# Fitting a minibinder to a strand edge and a helical face

An exposed strand edge offers backbone hydrogen bonds, but water can satisfy those as well as a protein can. A binder has to replace that water while fitting its side chains to the greasy and charged groups nearby. That is the problem posed by our target, a putative anti-sigma regulatory factor and serine/threonine protein kinase from Desulfonatronovibrionaceae, where such a strand runs beside a helix.

The target sequence, possibly a single domain: MLQLILKDTVTPCRARMIARGVKAFLDTFVTSDVLFDIELVLTESCNNAALHAYQGLPGELEIKLDIVENEQVGLQVRDWGREFQCPWTLPDNNQESGRGIYIMRQVMHTFDYSRVEDSNVFSFTKKVEPEQWKECI

The starting minibinder, 71 residues long: GPALELATKIALAALEGKLYVKISLIDDEGPPAEIDVWILKEGPPGSTPAELAERRRRYYEAFLRRRREQQ

The binder pairs its second strand with the target's N-terminal strand, and its two helices and first strand make further contacts. Nothing here is measured in a laboratory: every structure and every outcome is computed. Each step is compared with the working design, the best variant up to that point.

## Step 1: A7K

Q: Ala7, in the binder's first helix, rests against the target's Ala24 and Phe25. What do you predict for complex formation after A7K?

A: It is predicted to be strongly disfavoured. The variant has no reliable placement on the target, so we cannot read off new contacts. Presumably a long, charged lysine suits neither the space nor the nonpolar surroundings of that methyl group. Ala7 stays.

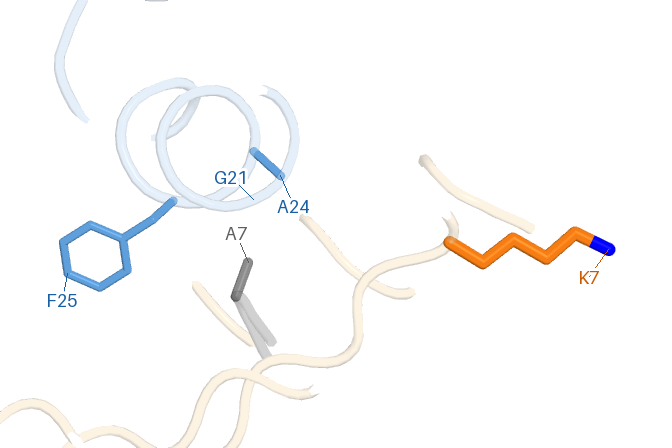
A7K, overlaid on the earlier pose, with the old side chain in gray, the new one in orange and the target's Gly21, Ala24 and Phe25 in blue. The close-ups each come from a single predicted structure, whose polar contacts are dashed; only those that persist from model to model count as bonds in the text.

## Step 2: I10Y

Q: One helical turn along, the binder's Ile10 sits against the target's Leu4 and Phe25. Is the I10Y variant going to bind worse?

A: Yes, far worse in the prediction, which settles on no trustworthy arrangement. Isoleucine bridges the target's strand and helix here, and a rigid ring tipped with a hydroxyl is probably too bulky or too polar for that seam. We keep Ile10.

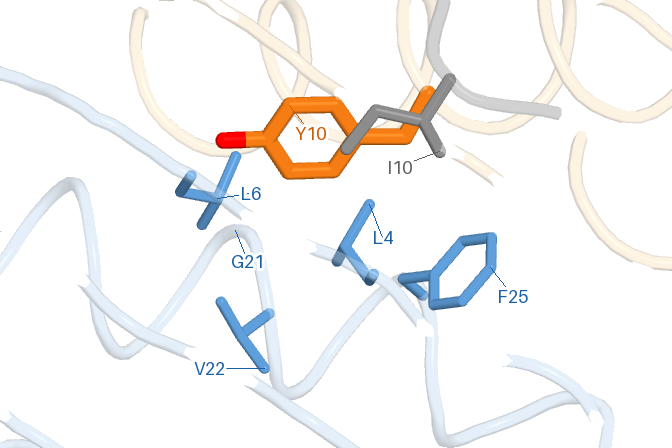
I10Y beside the target's Leu4, Leu6, Gly21, Val22 and Phe25.

## Step 3: P32L

Q: Pro32, early in the binder's second strand, hydrogen-bonds through its backbone to the target's Arg14. What does P32L do to the strength of the complex?

A: It is predicted to weaken it greatly, leaving the binder's position uncertain. Leucine has a backbone carbonyl too, so the likely loss is conformational: proline's ring may hold the chain where the arginine can reach it. Pro32 remains.

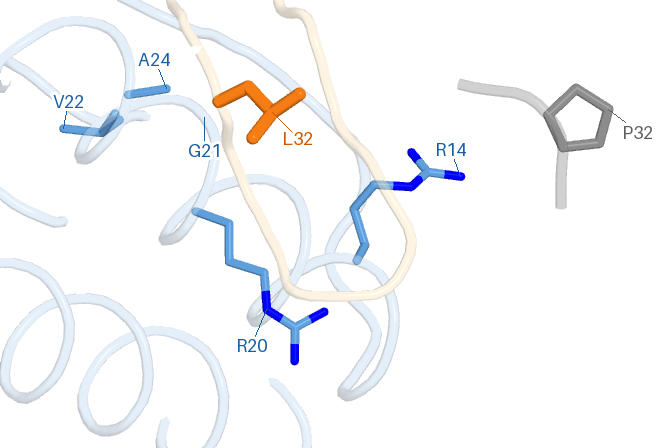
P32L overlaid on the earlier pose, with target residues including Arg14, Arg20 and Gly21.

## Step 4: A3V/W38Y

Q: The binder's Ala3 touches the target's Arg20. Its Trp38 pairs backbones with target Ile5 and lies over that residue and Lys7. Will the target be bound less tightly after A3V/W38Y?

A: No, about equally tightly, as modelled. Val3 additionally reaches target Met17, and Tyr38 reproduces the tryptophan's contacts, suggesting that either ring can serve. Elsewhere, binder Tyr59 trades packing against the target's Phe25 and Thr28 for a hydrogen bond to Glu69. The mutations could mask each other's effects, and neither is carried forward.

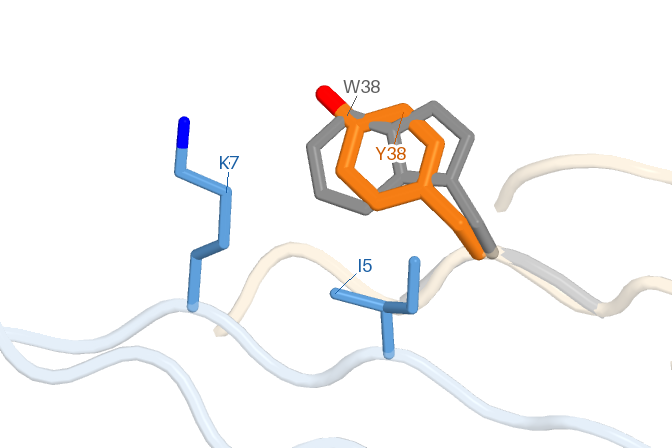
W38Y beside the target's Ile5 and Lys7.

## Step 5: E29D

Q: Glu29, in a binder loop, only grazes the target's Cys13. How do you expect E29D to affect complex formation?

A: It is predicted to leave it essentially unaffected. Asp29 settles against Cys13, while binder Lys41 loses its packing with target Met1. The charge is conserved, and the loop apparently accommodates either length. The working design keeps Glu29.

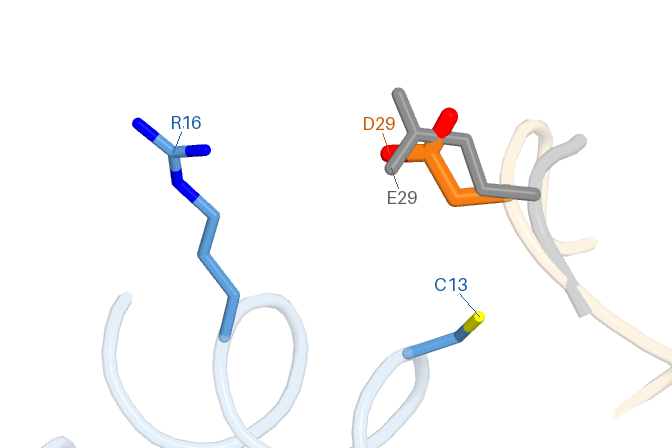
E29D near the target's Cys13 and Arg16.

## Step 6: W38D

Q: Return to the binder's Trp38, lying across the target's Ile5 and Lys7. Is the W38D variant going to bind worse?

A: Yes, the computed result is far worse, with no dependable docking. You might hope for a salt bridge to Lys7, but aspartate is too short and polar to cover the isoleucine and the lysine's hydrocarbon stem. Taken with the tyrosine variant, this suggests that the strand pairing needs a broad side chain over it. Trp38 stays.

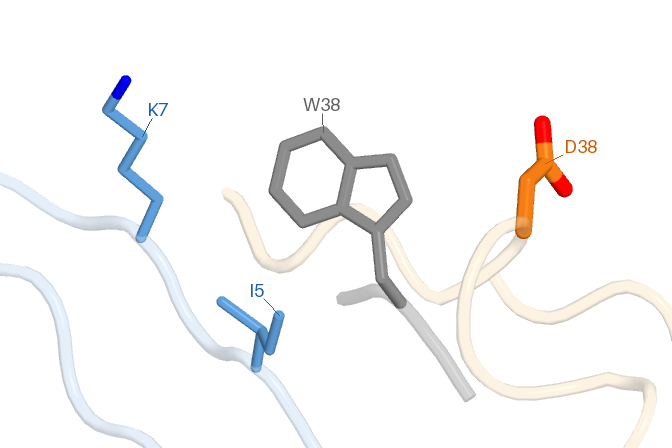
W38D overlaid on the earlier pose, with the target's Ile5 and Lys7.

## Step 7: A14I

Q: Ala14, in the binder's first helix, makes no consistent contact with the target. What does A14I do to the strength of the complex?

A: It is predicted to strengthen it greatly. Ile14 reaches the target's Leu2 and Phe25, probably burying nonpolar surface that alanine leaves uncovered. Binder Lys41 also gains packing against target Gln3, and binder Arg67 a salt bridge to target Asp27, although binder Glu42 loses its backbone bond to target Met1. A14I enters the working design.

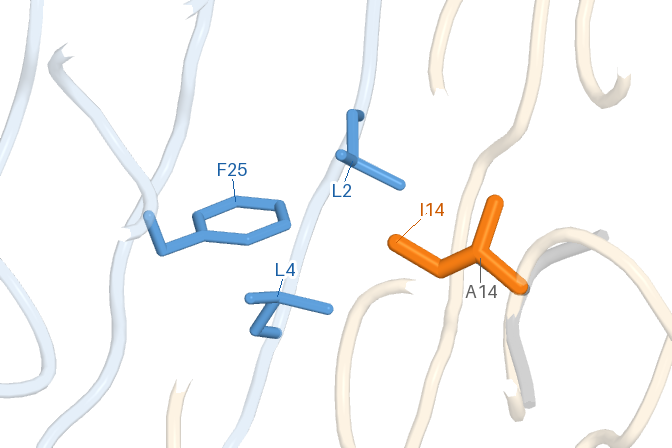
A14I with the target's Leu2, Leu4 and Phe25.

## Step 8: F63I

Q: Phe63, in the binder's second helix, lightly brushes the target's Ala24, Phe25 and Thr28. Will the target be bound less tightly after F63I?

A: Yes, less tightly, according to the prediction. Ile63 presses against Thr28 and some new packing appears elsewhere, but the binder's Arg67 and Gln70 both let go of target Asp27. The ring may help position this helix, a larger role than its light contacts suggest. We retain Phe63.

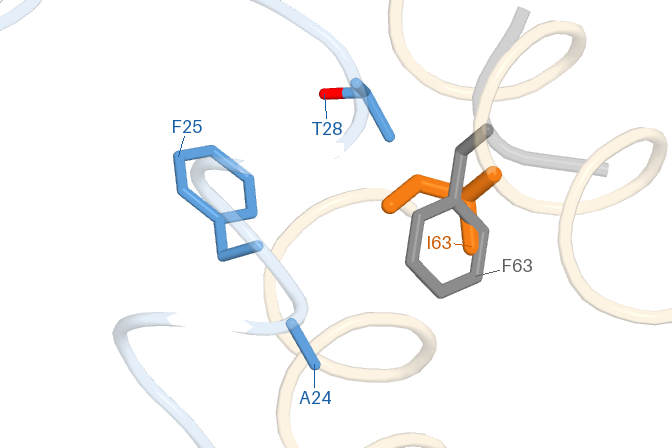
F63I beside the target's Ala24, Phe25 and Thr28.

## Step 9: F63Q

Q: Take the same binder Phe63, at the fringe of the target's helix. What do you predict for complex formation after F63Q?

A: It is predicted to be strongly disfavoured. Gln63 lies against target Cys136 instead, and the strand pairing frays as the binder's Lys41 and Gly43 lose backbone bonds to the target's Gln3 and Met1. The order of phenylalanine, isoleucine, then glutamine suggests that both bulk and hydrophobicity matter. Phe63 stays again.

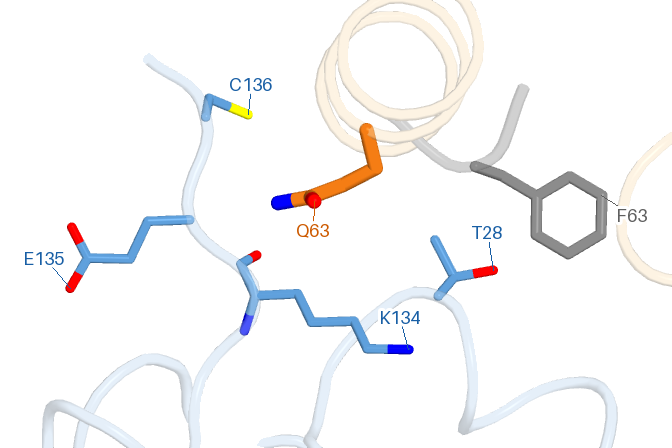
F63Q, with the earlier binder overlaid on the new pose, near the target's Thr28, Lys134, Glu135 and Cys136.

## Step 10: A7L/I39K

Q: Binder Ala7 meets the target's Ala24 and Phe25, while binder Ile39 meets its Leu4. Is the A7L/I39K variant going to bind worse?

A: Yes, it is expected to bind far worse, and no credible bound arrangement emerges. Leucine may crowd position 7, as lysine seems to, while Lys39 would bring charge against a hydrophobic residue. We cannot divide the blame, and neither mutation is kept.

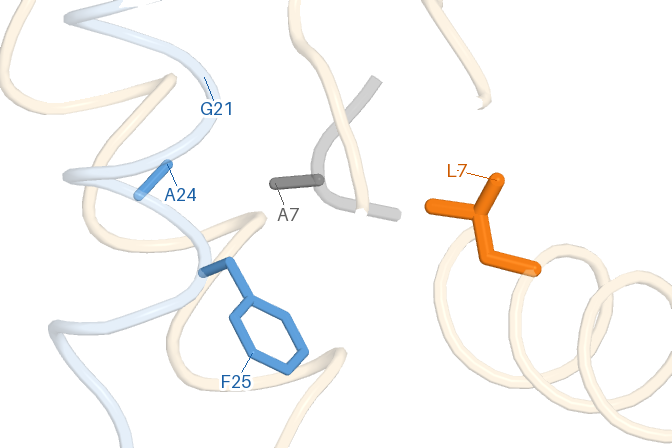
A7L overlaid on the earlier pose, with the target's Gly21, Ala24 and Phe25.

## Step 11: G1D/P31E

Q: The binder's Gly1 has no lasting target contact, and its Pro31 offers a backbone hydrogen bond to target Arg14. What does G1D/P31E do to the strength of the complex?

A: It strengthens the modelled complex. Asp1 forms a salt bridge with target Arg20, as does binder Asp28, while Glu31 hardly meets Arg14. Binder Leu6 gains packing against target Ile18, and binder Ile35 loses it against target Leu6. Added negative charge plausibly suits this arginine-bearing surface, though neither mutation is tested alone. Both join the working design.

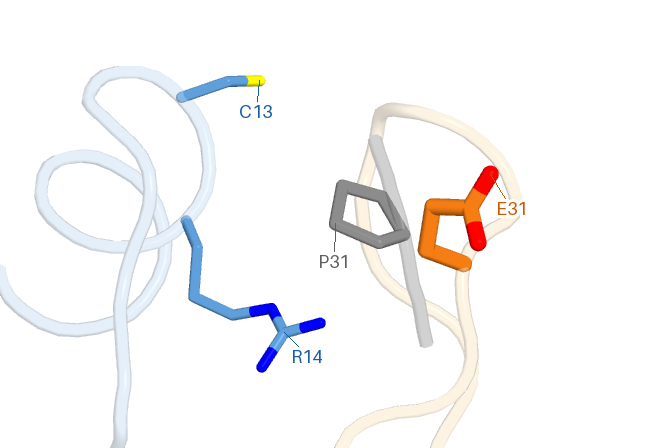
P31E near the target's Cys13 and Arg14.

## Step 12: R55K/A62I

Q: Binder Arg55 forms a salt bridge with target Glu69 and leans on target Ile137, while binder Ala62 touches target Cys136. Will the target be bound less tightly after R55K/A62I?

A: Yes, binding is predicted to be looser. Lys55 keeps the salt bridge but leaves Ile137, which Ile62 now touches along with Cys136. Binder Arg67 loses its bridge to target Asp27, although binder Glu42 regains its backbone bond to target Met1. The second helix may sit less comfortably, through either mutation or both. Neither is adopted.

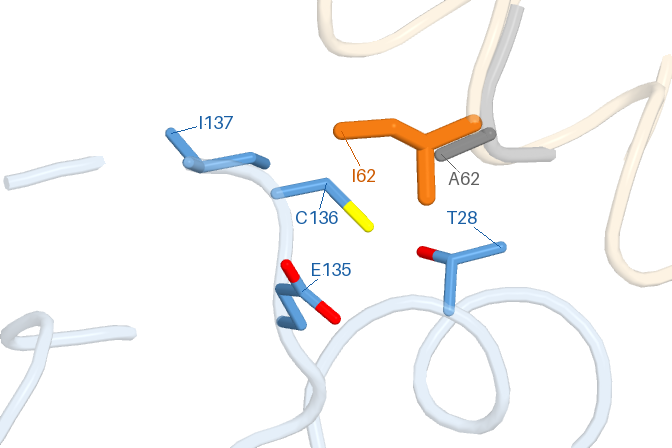
A62I among the target's Thr28, Glu135, Cys136 and Ile137.

## Step 13: E34Y/D36W

Q: Binder Glu34 skims the target's Lys7 and Asp8, and binder Asp36 pairs backbones with that lysine. What do you predict for complex formation after E34Y/D36W?

A: It is predicted to be about unchanged. Tyr34 remains peripheral and Trp36 keeps the backbone bond, while elsewhere binder Arg58 picks up target Ile137. The large rings apparently find little to bury. The working design stays as it is.

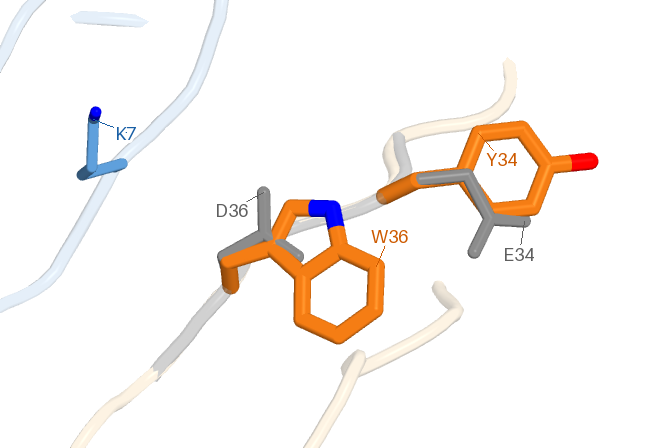
E34Y and D36W beside the target's Lys7.

## Step 14: K41V

Q: Binder Lys41 lies against the target's Met1 and Gln3 and shares a backbone hydrogen bond with the latter. Is the K41V variant going to bind worse?

A: No, it is predicted to bind better. Val41 itself only brushes the target's Met1 and Leu2. Binder Glu42 takes over from Gly43 in pairing with Met1, and binder Ile35 recovers target Leu6, while some other packing is lost. These contacts do not clearly explain the gain, though valine's preference for strand geometry may contribute. K41V is carried forward.

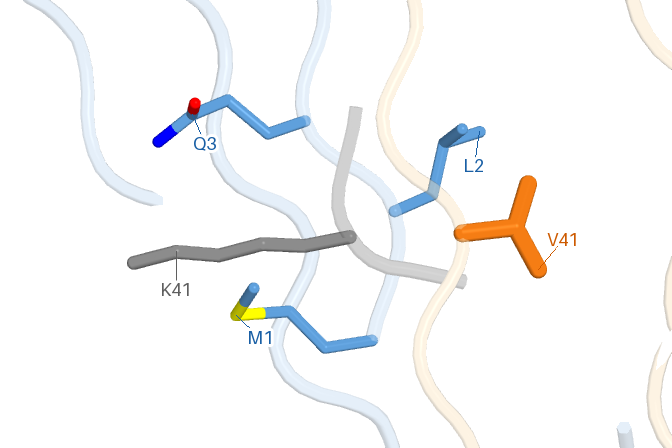
K41V with the target's Met1, Leu2 and Gln3.

## Step 15: I39L

Q: The binder's Ile39 rests on the target's Leu4. What does I39L do to the strength of the complex?

A: It is computed to weaken it greatly. Leu39 touches both Leu4 and target Phe25, but the binder shifts. Its first strand gains contacts, while its Asp1, Pro2 and Ala3 lose theirs with the target's Met17 and Arg20. Moving a branch by one carbon seems enough to disturb the fit some distance away. We keep Ile39.

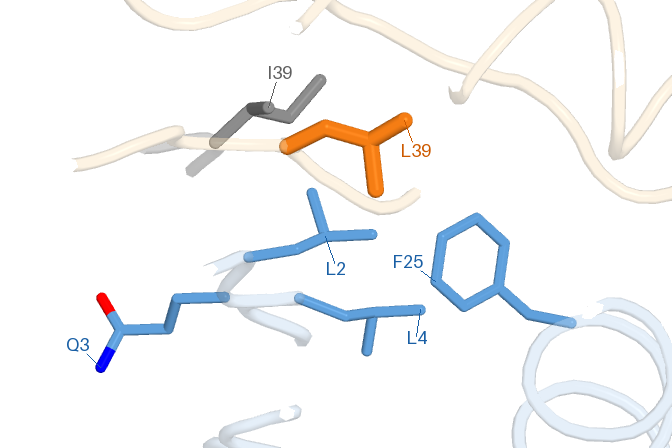
I39L beside the target's Leu2, Gln3, Leu4 and Phe25.

## Step 16: L40A

Q: In the working design, binder Leu40 holds the target's Gln3 through a backbone hydrogen bond. Will the target be bound less tightly after L40A?

A: No, about equally tightly in the prediction. Ala40 preserves that bond, so the larger side chain appears dispensable in this setting. Binder Arg67 gains a hydrogen bond to the backbone of target Ala24, and binder Glu42 loses packing with target Met1. Leu40 is retained.

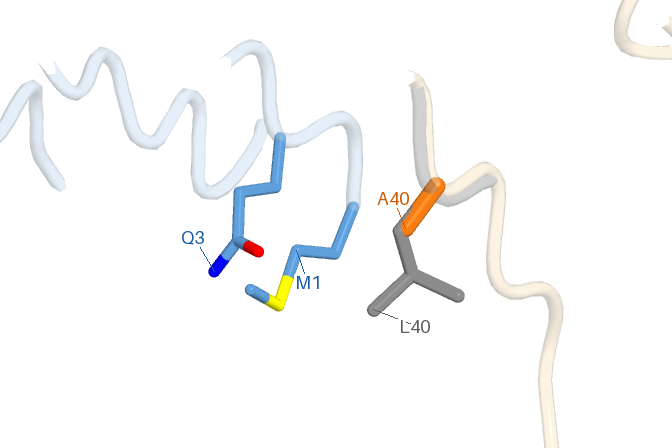
L40A near the target's Met1 and Gln3.

## The resulting design

The best design of the series carries G1D/A14I/P31E/K41V. Its interface is confidently predicted, and it ranks far above the start.

Its sequence: DPALELATKIALAILEGKLYVKISLIDDEGEPAEIDVWILVEGPPGSTPAELAERRRRYYEAFLRRRREQQ

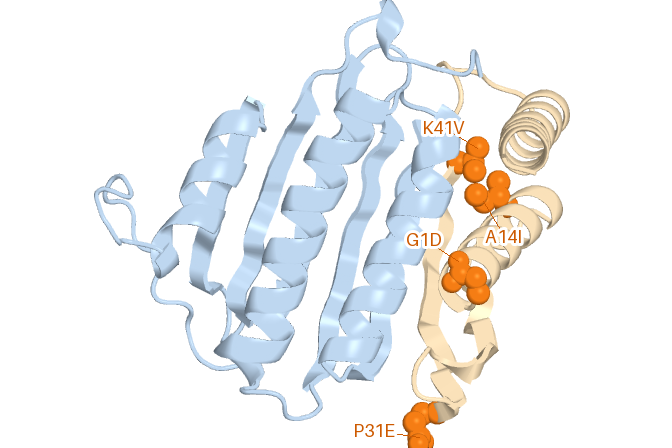
The whole final complex, with the target in pale blue, the binder in pale orange and the side chains that differ from the start as orange spheres.

## What this target wants from a binder

The predictions favour closely fitted hydrophobic side chains over the target's Leu2, Leu4, Ala24 and Phe25. On the binder, that means a small alanine at position 7 and isoleucines at 10, 14 and 39, with phenylalanine at 63 alongside.

They also favour a strand paired with the target's edge through the backbones of binder positions 36, 38, 40 and 42, supported by proline at 32, an aromatic ring at 38 and valine at 41. Side chains at 29, 34, 36 and 40 appear more forgiving. Around this core, the favoured design matches charges: binder aspartates at 1, 27 and 28 face the target's Arg14 and Arg20, and arginines in the binder's second helix face the target's Asp27, Glu69 and Glu135.

The predictions argue against lysine at binder position 7, a bulky polar ring at 10, leucine at 32, a short acid at 38, and smaller or polar replacements at 63. At 39 they disfavour even leucine, so in this core the shape of a side chain appears to matter along with its hydrophobicity.